The target was a HicB-like antitoxin domain-containing protein from Acidaminococcus fermentans, or possibly one domain of it: MKKWYPAIVTHQPPEEGFPAGCYSVDFPGMDACYTFGATMEEALEMAEDVLNLRMVEAEDAGEKIPAPPSLESIKVPPSSCLTLIQVDTLAYRKRNDTRAVKKTLSIPRWLDTLAQKKNINFSNVLQRALMREMGIGG

The starting design was a 66-residue minibinder: GRRRRPLPSRVLLIIVRIMERFADEGVSPEELYEMVSEELDDEEAEILAENREVVLRQYGRFLARR

The site combined a helical face of the target, bearing M46, D49, V50, L53, R54 and E57, with neighboring strands and loops that presented F18, Y34, F36 and the acidic E15 and D26. The binder met it with an N-terminal loop and its first and third helices. All structures and changes in binding described here were predicted by computer, and none was measured at the bench. Each trial mutated the binder and compared the result with the current lead, initially the starting design.

Trial 1 combined L13M in the first helix with V54A in the third. L13 had rested on the target's V50, L53 and R54, and V54 on its F36. The pair underperformed in silico, and the model could not place the variant reliably. Trading a branched side chain for a flexible one while shortening another may have loosened both hydrophobic contacts, though their effects could not be separated.

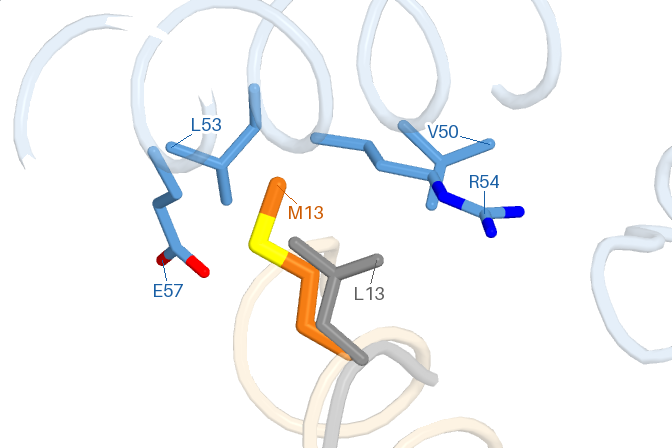
L13M, overlaid on the earlier pose near target V50, L53, R54 and E57, with the old side chain gray, the new one orange and target residues blue. Each close-up shows one of several predicted models, with close polar atoms joined by dashes; a bond that most other predictions lack is treated as absent in the text.

Trial 2 made L13D alone, changing the same leucine against the target's V50, L53 and R54. The calculation disfavored it and gave no dependable binding mode. Although the target's R54 offered a nearby positive charge, a short carboxylate was probably costly to strip of water and a poor substitute for nonpolar packing.

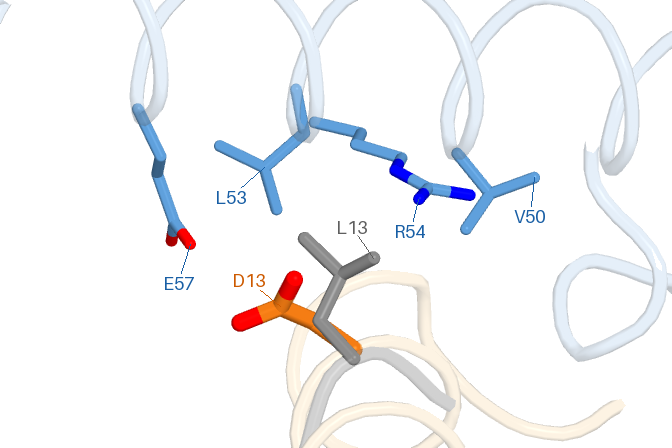
L13D, overlaid on the earlier pose beside target V50, L53, R54 and E57.

In trial 3, L12V and Q58S shortened two side chains. L12 had touched the target's T35 and V50, and Q58 its Y34. The variant performed about as well as the current lead in silico and was not kept. Valine retained V50 but lost T35, while serine still reached Y34, so smaller residues seemed tolerable here in this early design.

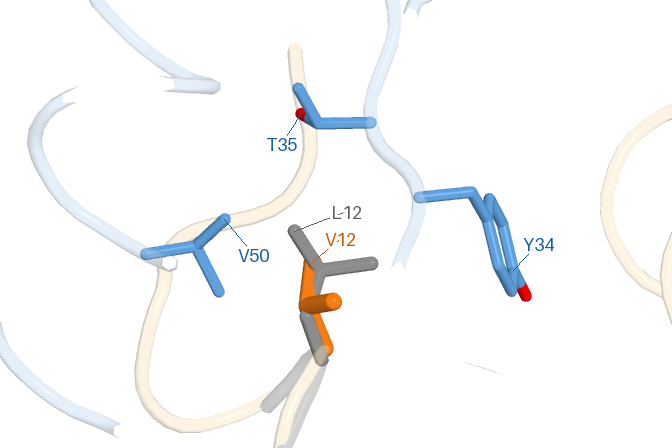
L12V with target Y34, T35 and V50.

Trial 4 introduced R4K in the N-terminal loop, where arginine had lain against the target's F18. The calculation showed no real preference, and R4 stayed. Lysine made no lasting contact with the target, suggesting that the F18 contact had contributed little.

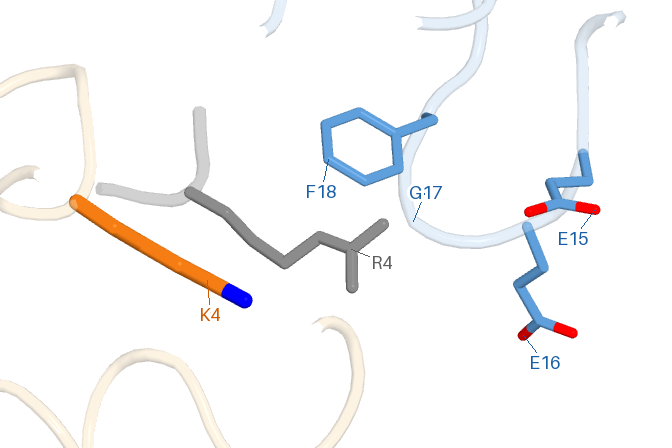
R4K near target E15, E16, G17 and F18.

Trial 5 placed aromatic rings side by side with L12F and L13F. The two leucines had together covered the target's T35, V50, L53 and R54. This design underperformed in silico, and its position on the target was uncertain. One or both rigid rings may have been too bulky for the surface, despite being hydrophobic.

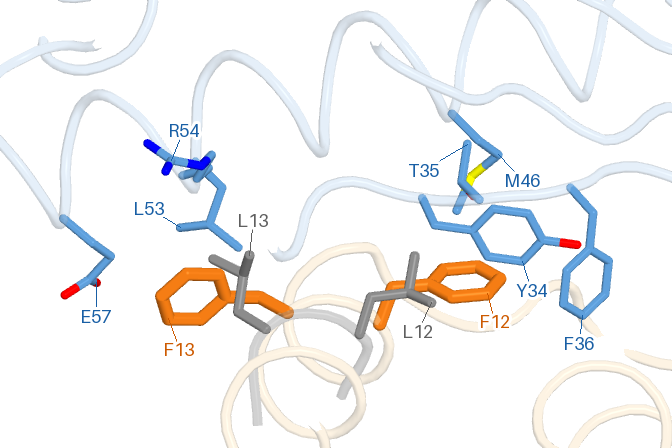
L12F and L13F among target Y34, T35, F36, M46, L53, R54 and E57.

Trial 6 tested R17Q, at a first-helix arginine that had formed a salt bridge with the target's E57. The mutation was disfavored by the calculation, which no longer settled on a convincing complex. Glutamine is shorter and neutral, so the loss of a positive charge near E57 was a plausible cause.

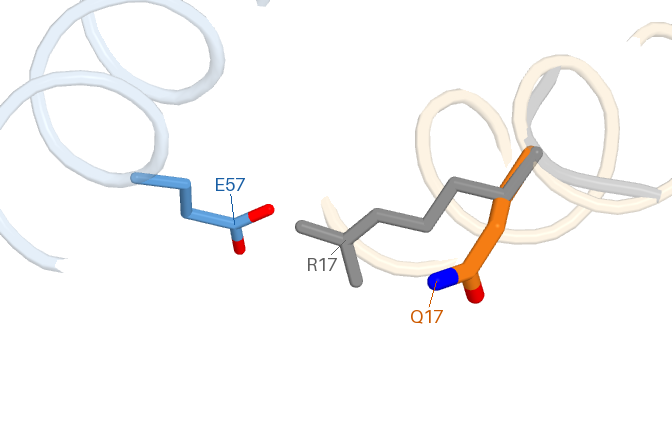
R17Q, overlaid on the earlier pose opposite target E57.

Trial 7 made Y59H in the third helix, where tyrosine had no regular partner on the target. The variant outperformed the starting design in silico and became the current lead. Histidine had no such partner either, but the surrounding interface shifted. Binder V16 gained contact with target Y34, binder R57 reached target Q12, and binder R61 formed a salt bridge with target D26, while binder L12 left target V50. The benefit appeared indirect, perhaps because the smaller ring let the helices sit differently.

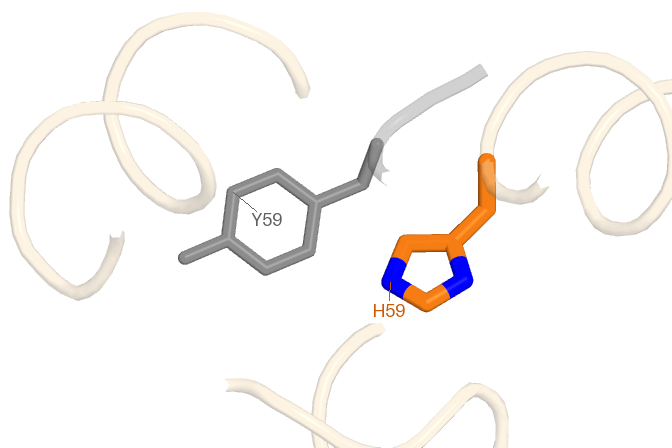
Y59H, with no target residue close enough to be drawn.

Trial 8 paired L13F with R57E. L13 still lay on the target's V50, L53 and R54. Binder R57 touched the target's Q12, E15 and F18, with a salt bridge to E15 and a hydrogen bond to the backbone of P13. The calculation strongly disfavored the pair, and no credible pose emerged. Reversing the charge would be expected to repel E15, and phenylalanine may again have crowded the helical face.

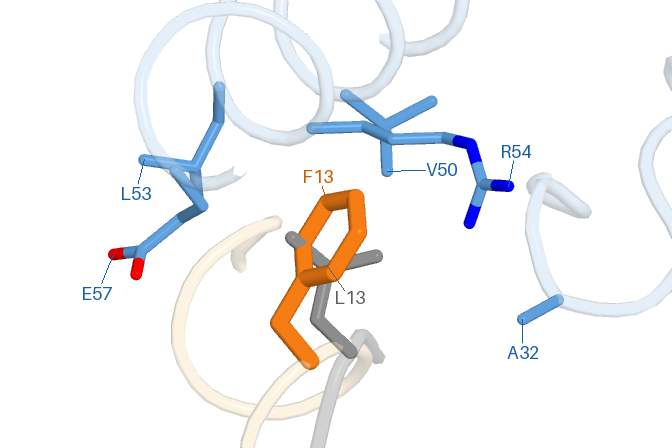
L13F beside target A32, V50, L53, R54 and E57.

In trial 9, S9M and R65M replaced polar residues in the first and third helices. S9 had nestled against the target's D49 and V50, hydrogen bonding to D49 and to the V50 backbone, while R65 had paired with the target's D26. The variant underperformed badly in silico and could not be positioned with confidence. Methionine could replace neither the hydroxyl nor the charge, and either loss might have explained the result.

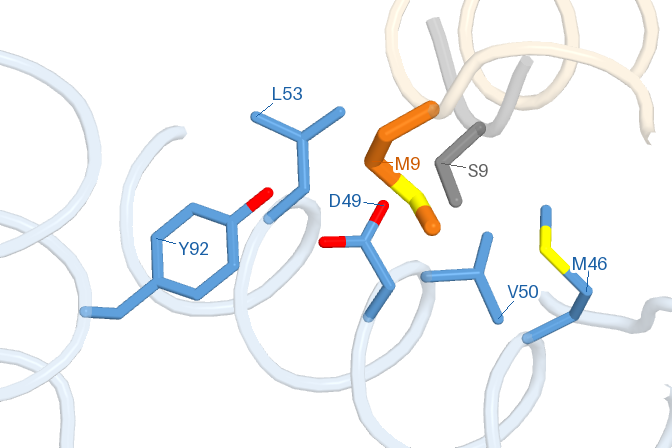
S9M, overlaid on the earlier pose near target M46, D49, V50, L53 and Y92.

Trial 10 joined L12P to E53Q. L12 now sat on the target's T35 and F36, whereas E53, in the third helix, only grazed its G17, F18 and P19. The design was heavily disfavored by the calculation, with no trustworthy arrangement of the two chains. Proline was the likelier cause, since it lacks the backbone NH that a helix uses for hydrogen bonding, but it was not tested alone.

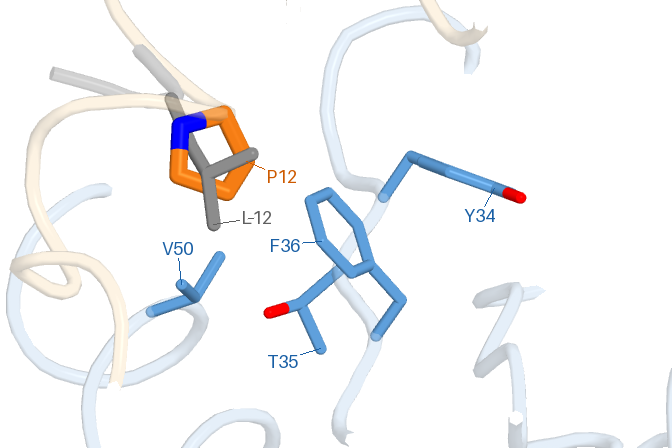
L12P with target Y34, T35, F36 and V50.

Trial 11 altered the N-terminal loop through R4P and L7I. R4 by then merely brushed the target's A20, and L7 leaned on its F36. The calculation favored the pair, and both mutations were carried forward. Isoleucine kept the F36 contact, proline had no persistent partner, and binder R57 lost its hydrogen bond to the target's P13 backbone. These contacts did not explain the gain, although both new residues restrict backbone motion and might have steadied the loop.

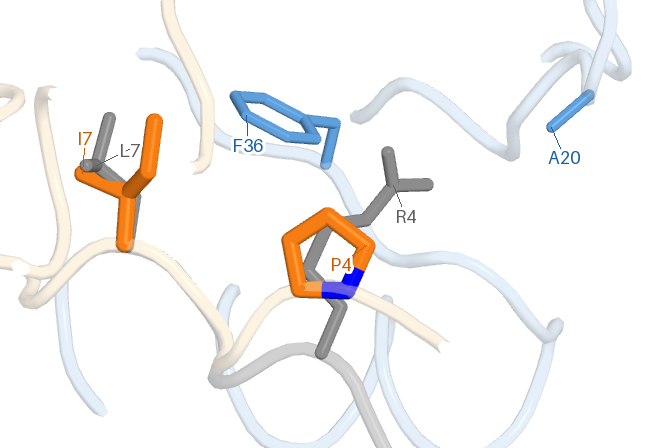
R4P and L7I with target A20 and F36.

Trial 12 brought Q58F and F62Y into the third helix. Q58 had touched the target's Y34, while F62 had no consistent target contact. The variant underperformed by a wide margin in silico. F58 contacted the target's Y34 and F36, and Y62 hydrogen bonded to its D31 backbone. Binder R57 also moved onto target F36, but binder I7 lost that residue and binder P6 lost target E42. The added ring at position 58 may have gained local packing at the cost of displacing the N-terminal loop.

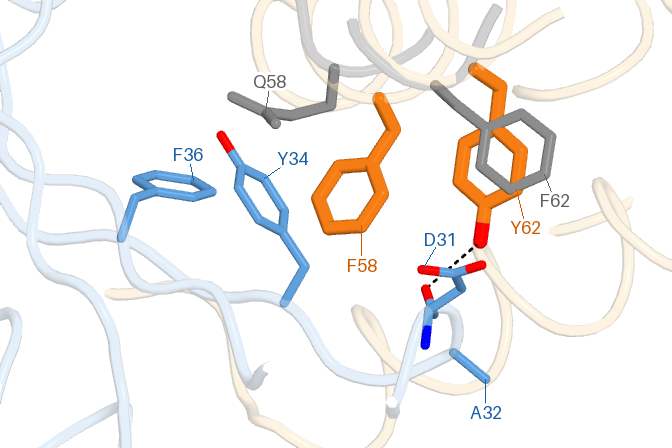
Q58F and F62Y near target D31, A32, Y34 and F36.

Trial 13 combined F62Y with L12I. L12 had rested on the target's T35 and F36, and F62 again began without a stable partner. This pair outperformed the current lead in silico and replaced it. I12 added the target's Y34 to the existing contacts, while Y62 lay against Y34 and hydrogen bonded to the target's A32 backbone. Both gains were plausible contributors. Because F62Y appeared in both designs, the contrast also cast suspicion on Q58F in trial 12.

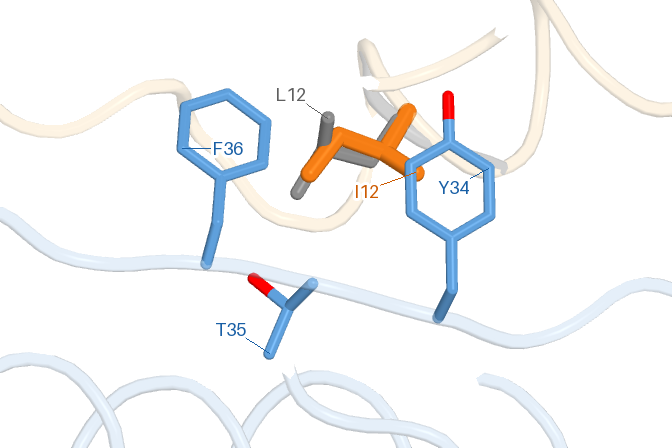
L12I against target Y34, T35 and F36.

Trial 14 made L13A and Q58S. L13 now contacted the target's C33 as well as V50, L53 and R54, and Q58 hydrogen bonded to the target's S24 while touching F36. The calculation disfavored the variant sharply and left its placement unresolved. Alanine probably left a gap at the helical face. Q58S had been tolerated in trial 3, which pointed toward L13A, although glutamine had since acquired different contacts that may also have mattered.

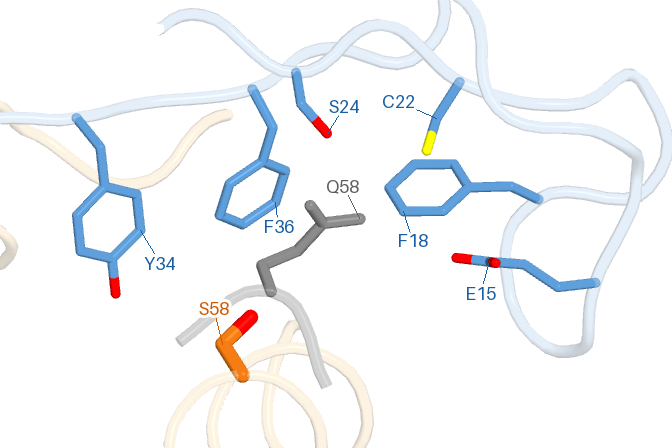
Q58S, overlaid on the earlier pose among target E15, F18, C22, S24, Y34 and F36.

In trial 15, E25S accompanied R61K. E25 sat in a binder loop without sustained target contact, while R61 now touched the target's Q12 and formed a salt bridge with its E15. The pair was favored by the calculation and entered the current lead. S25 remained unengaged, and K61 kept the salt bridge while hydrogen bonding to Q12. Binder Q58 switched its hydrogen bond from target S24 to Q12, and binder V54 and H59 lost target F36 and Y34, respectively. Lysine may have suited this polar cluster better, though removing a negative charge from the binder could also have helped against an acidic site.

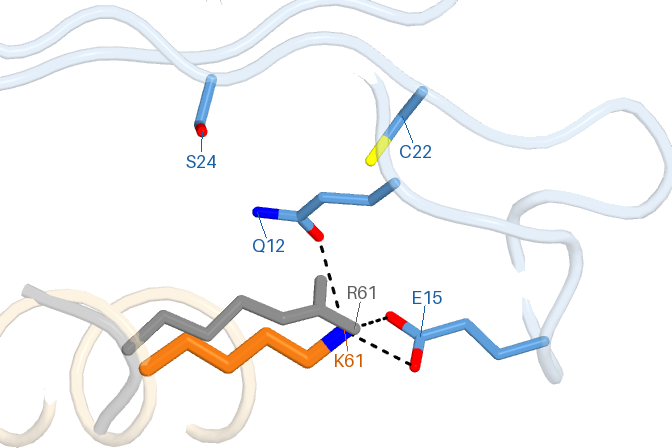
R61K with target Q12, E15, C22 and S24.

Trial 16 combined R17H with R65S. R17 no longer held a steady target contact, whereas R65 lay against the target's D26 in a salt bridge. The variant underperformed in silico and was set aside. H17 hydrogen bonded to the target's E57, but S65 scarcely reached D26. Binder V54 and H59 regained target F36 and Y34, and binder Q58 lost a hydrogen bond to target E15. The broken salt bridge was a likely cost, and reduced positive charge at position 17 may have added to it, as suggested for R17Q.

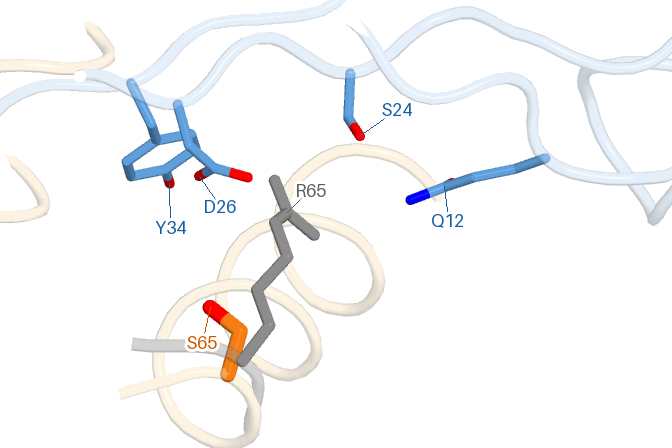
R65S near target Q12, S24, D26 and Y34.

The best design came from trial 15 and carried R4P, L7I, L12I, E25S, Y59H, R61K and F62Y. It far outperformed the start in silico, with a confidently predicted interface: GRRPRPIPSRVILIIVRIMERFADSGVSPEELYEMVSEELDDEEAEILAENREVVLRQHGKYLARR

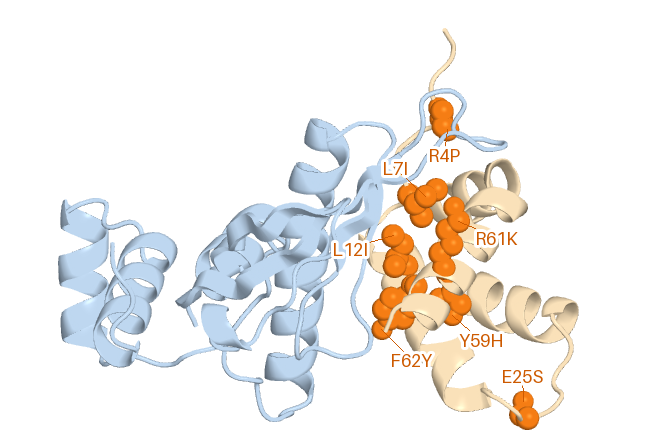
The final complex, with the target pale blue, the binder pale orange and side chains that differ from the start as orange spheres.

The predictions favored a binder with medium-sized aliphatic side chains at the center of the site: leucine at position 13 against the target's C33, V50, L53 and R54, and isoleucines at 7 and 12 by its F36. A small hydroxyl at position 9 suited target D49 and the V50 backbone. Along the third helix, they favored R57 and K61 facing target E15, R65 facing target D26, and Q58 hydrogen bonding to target Q12 and E15. Binder H59 and Y62 both engaged target Y34 in the final model, and arginine remained the preferred residue at 17.

The changes to avoid, on the same computed evidence, were aromatic bulk at binder positions 12, 13 and 58, proline within the first helix, an acidic or very small residue at 13, loss of the hydroxyl at 9, and removal of positive charge opposite the target's carboxylates. Most of these preferences came from paired mutations, and only the gain from Y59H and the losses from L13D and R17Q could be assigned to single changes.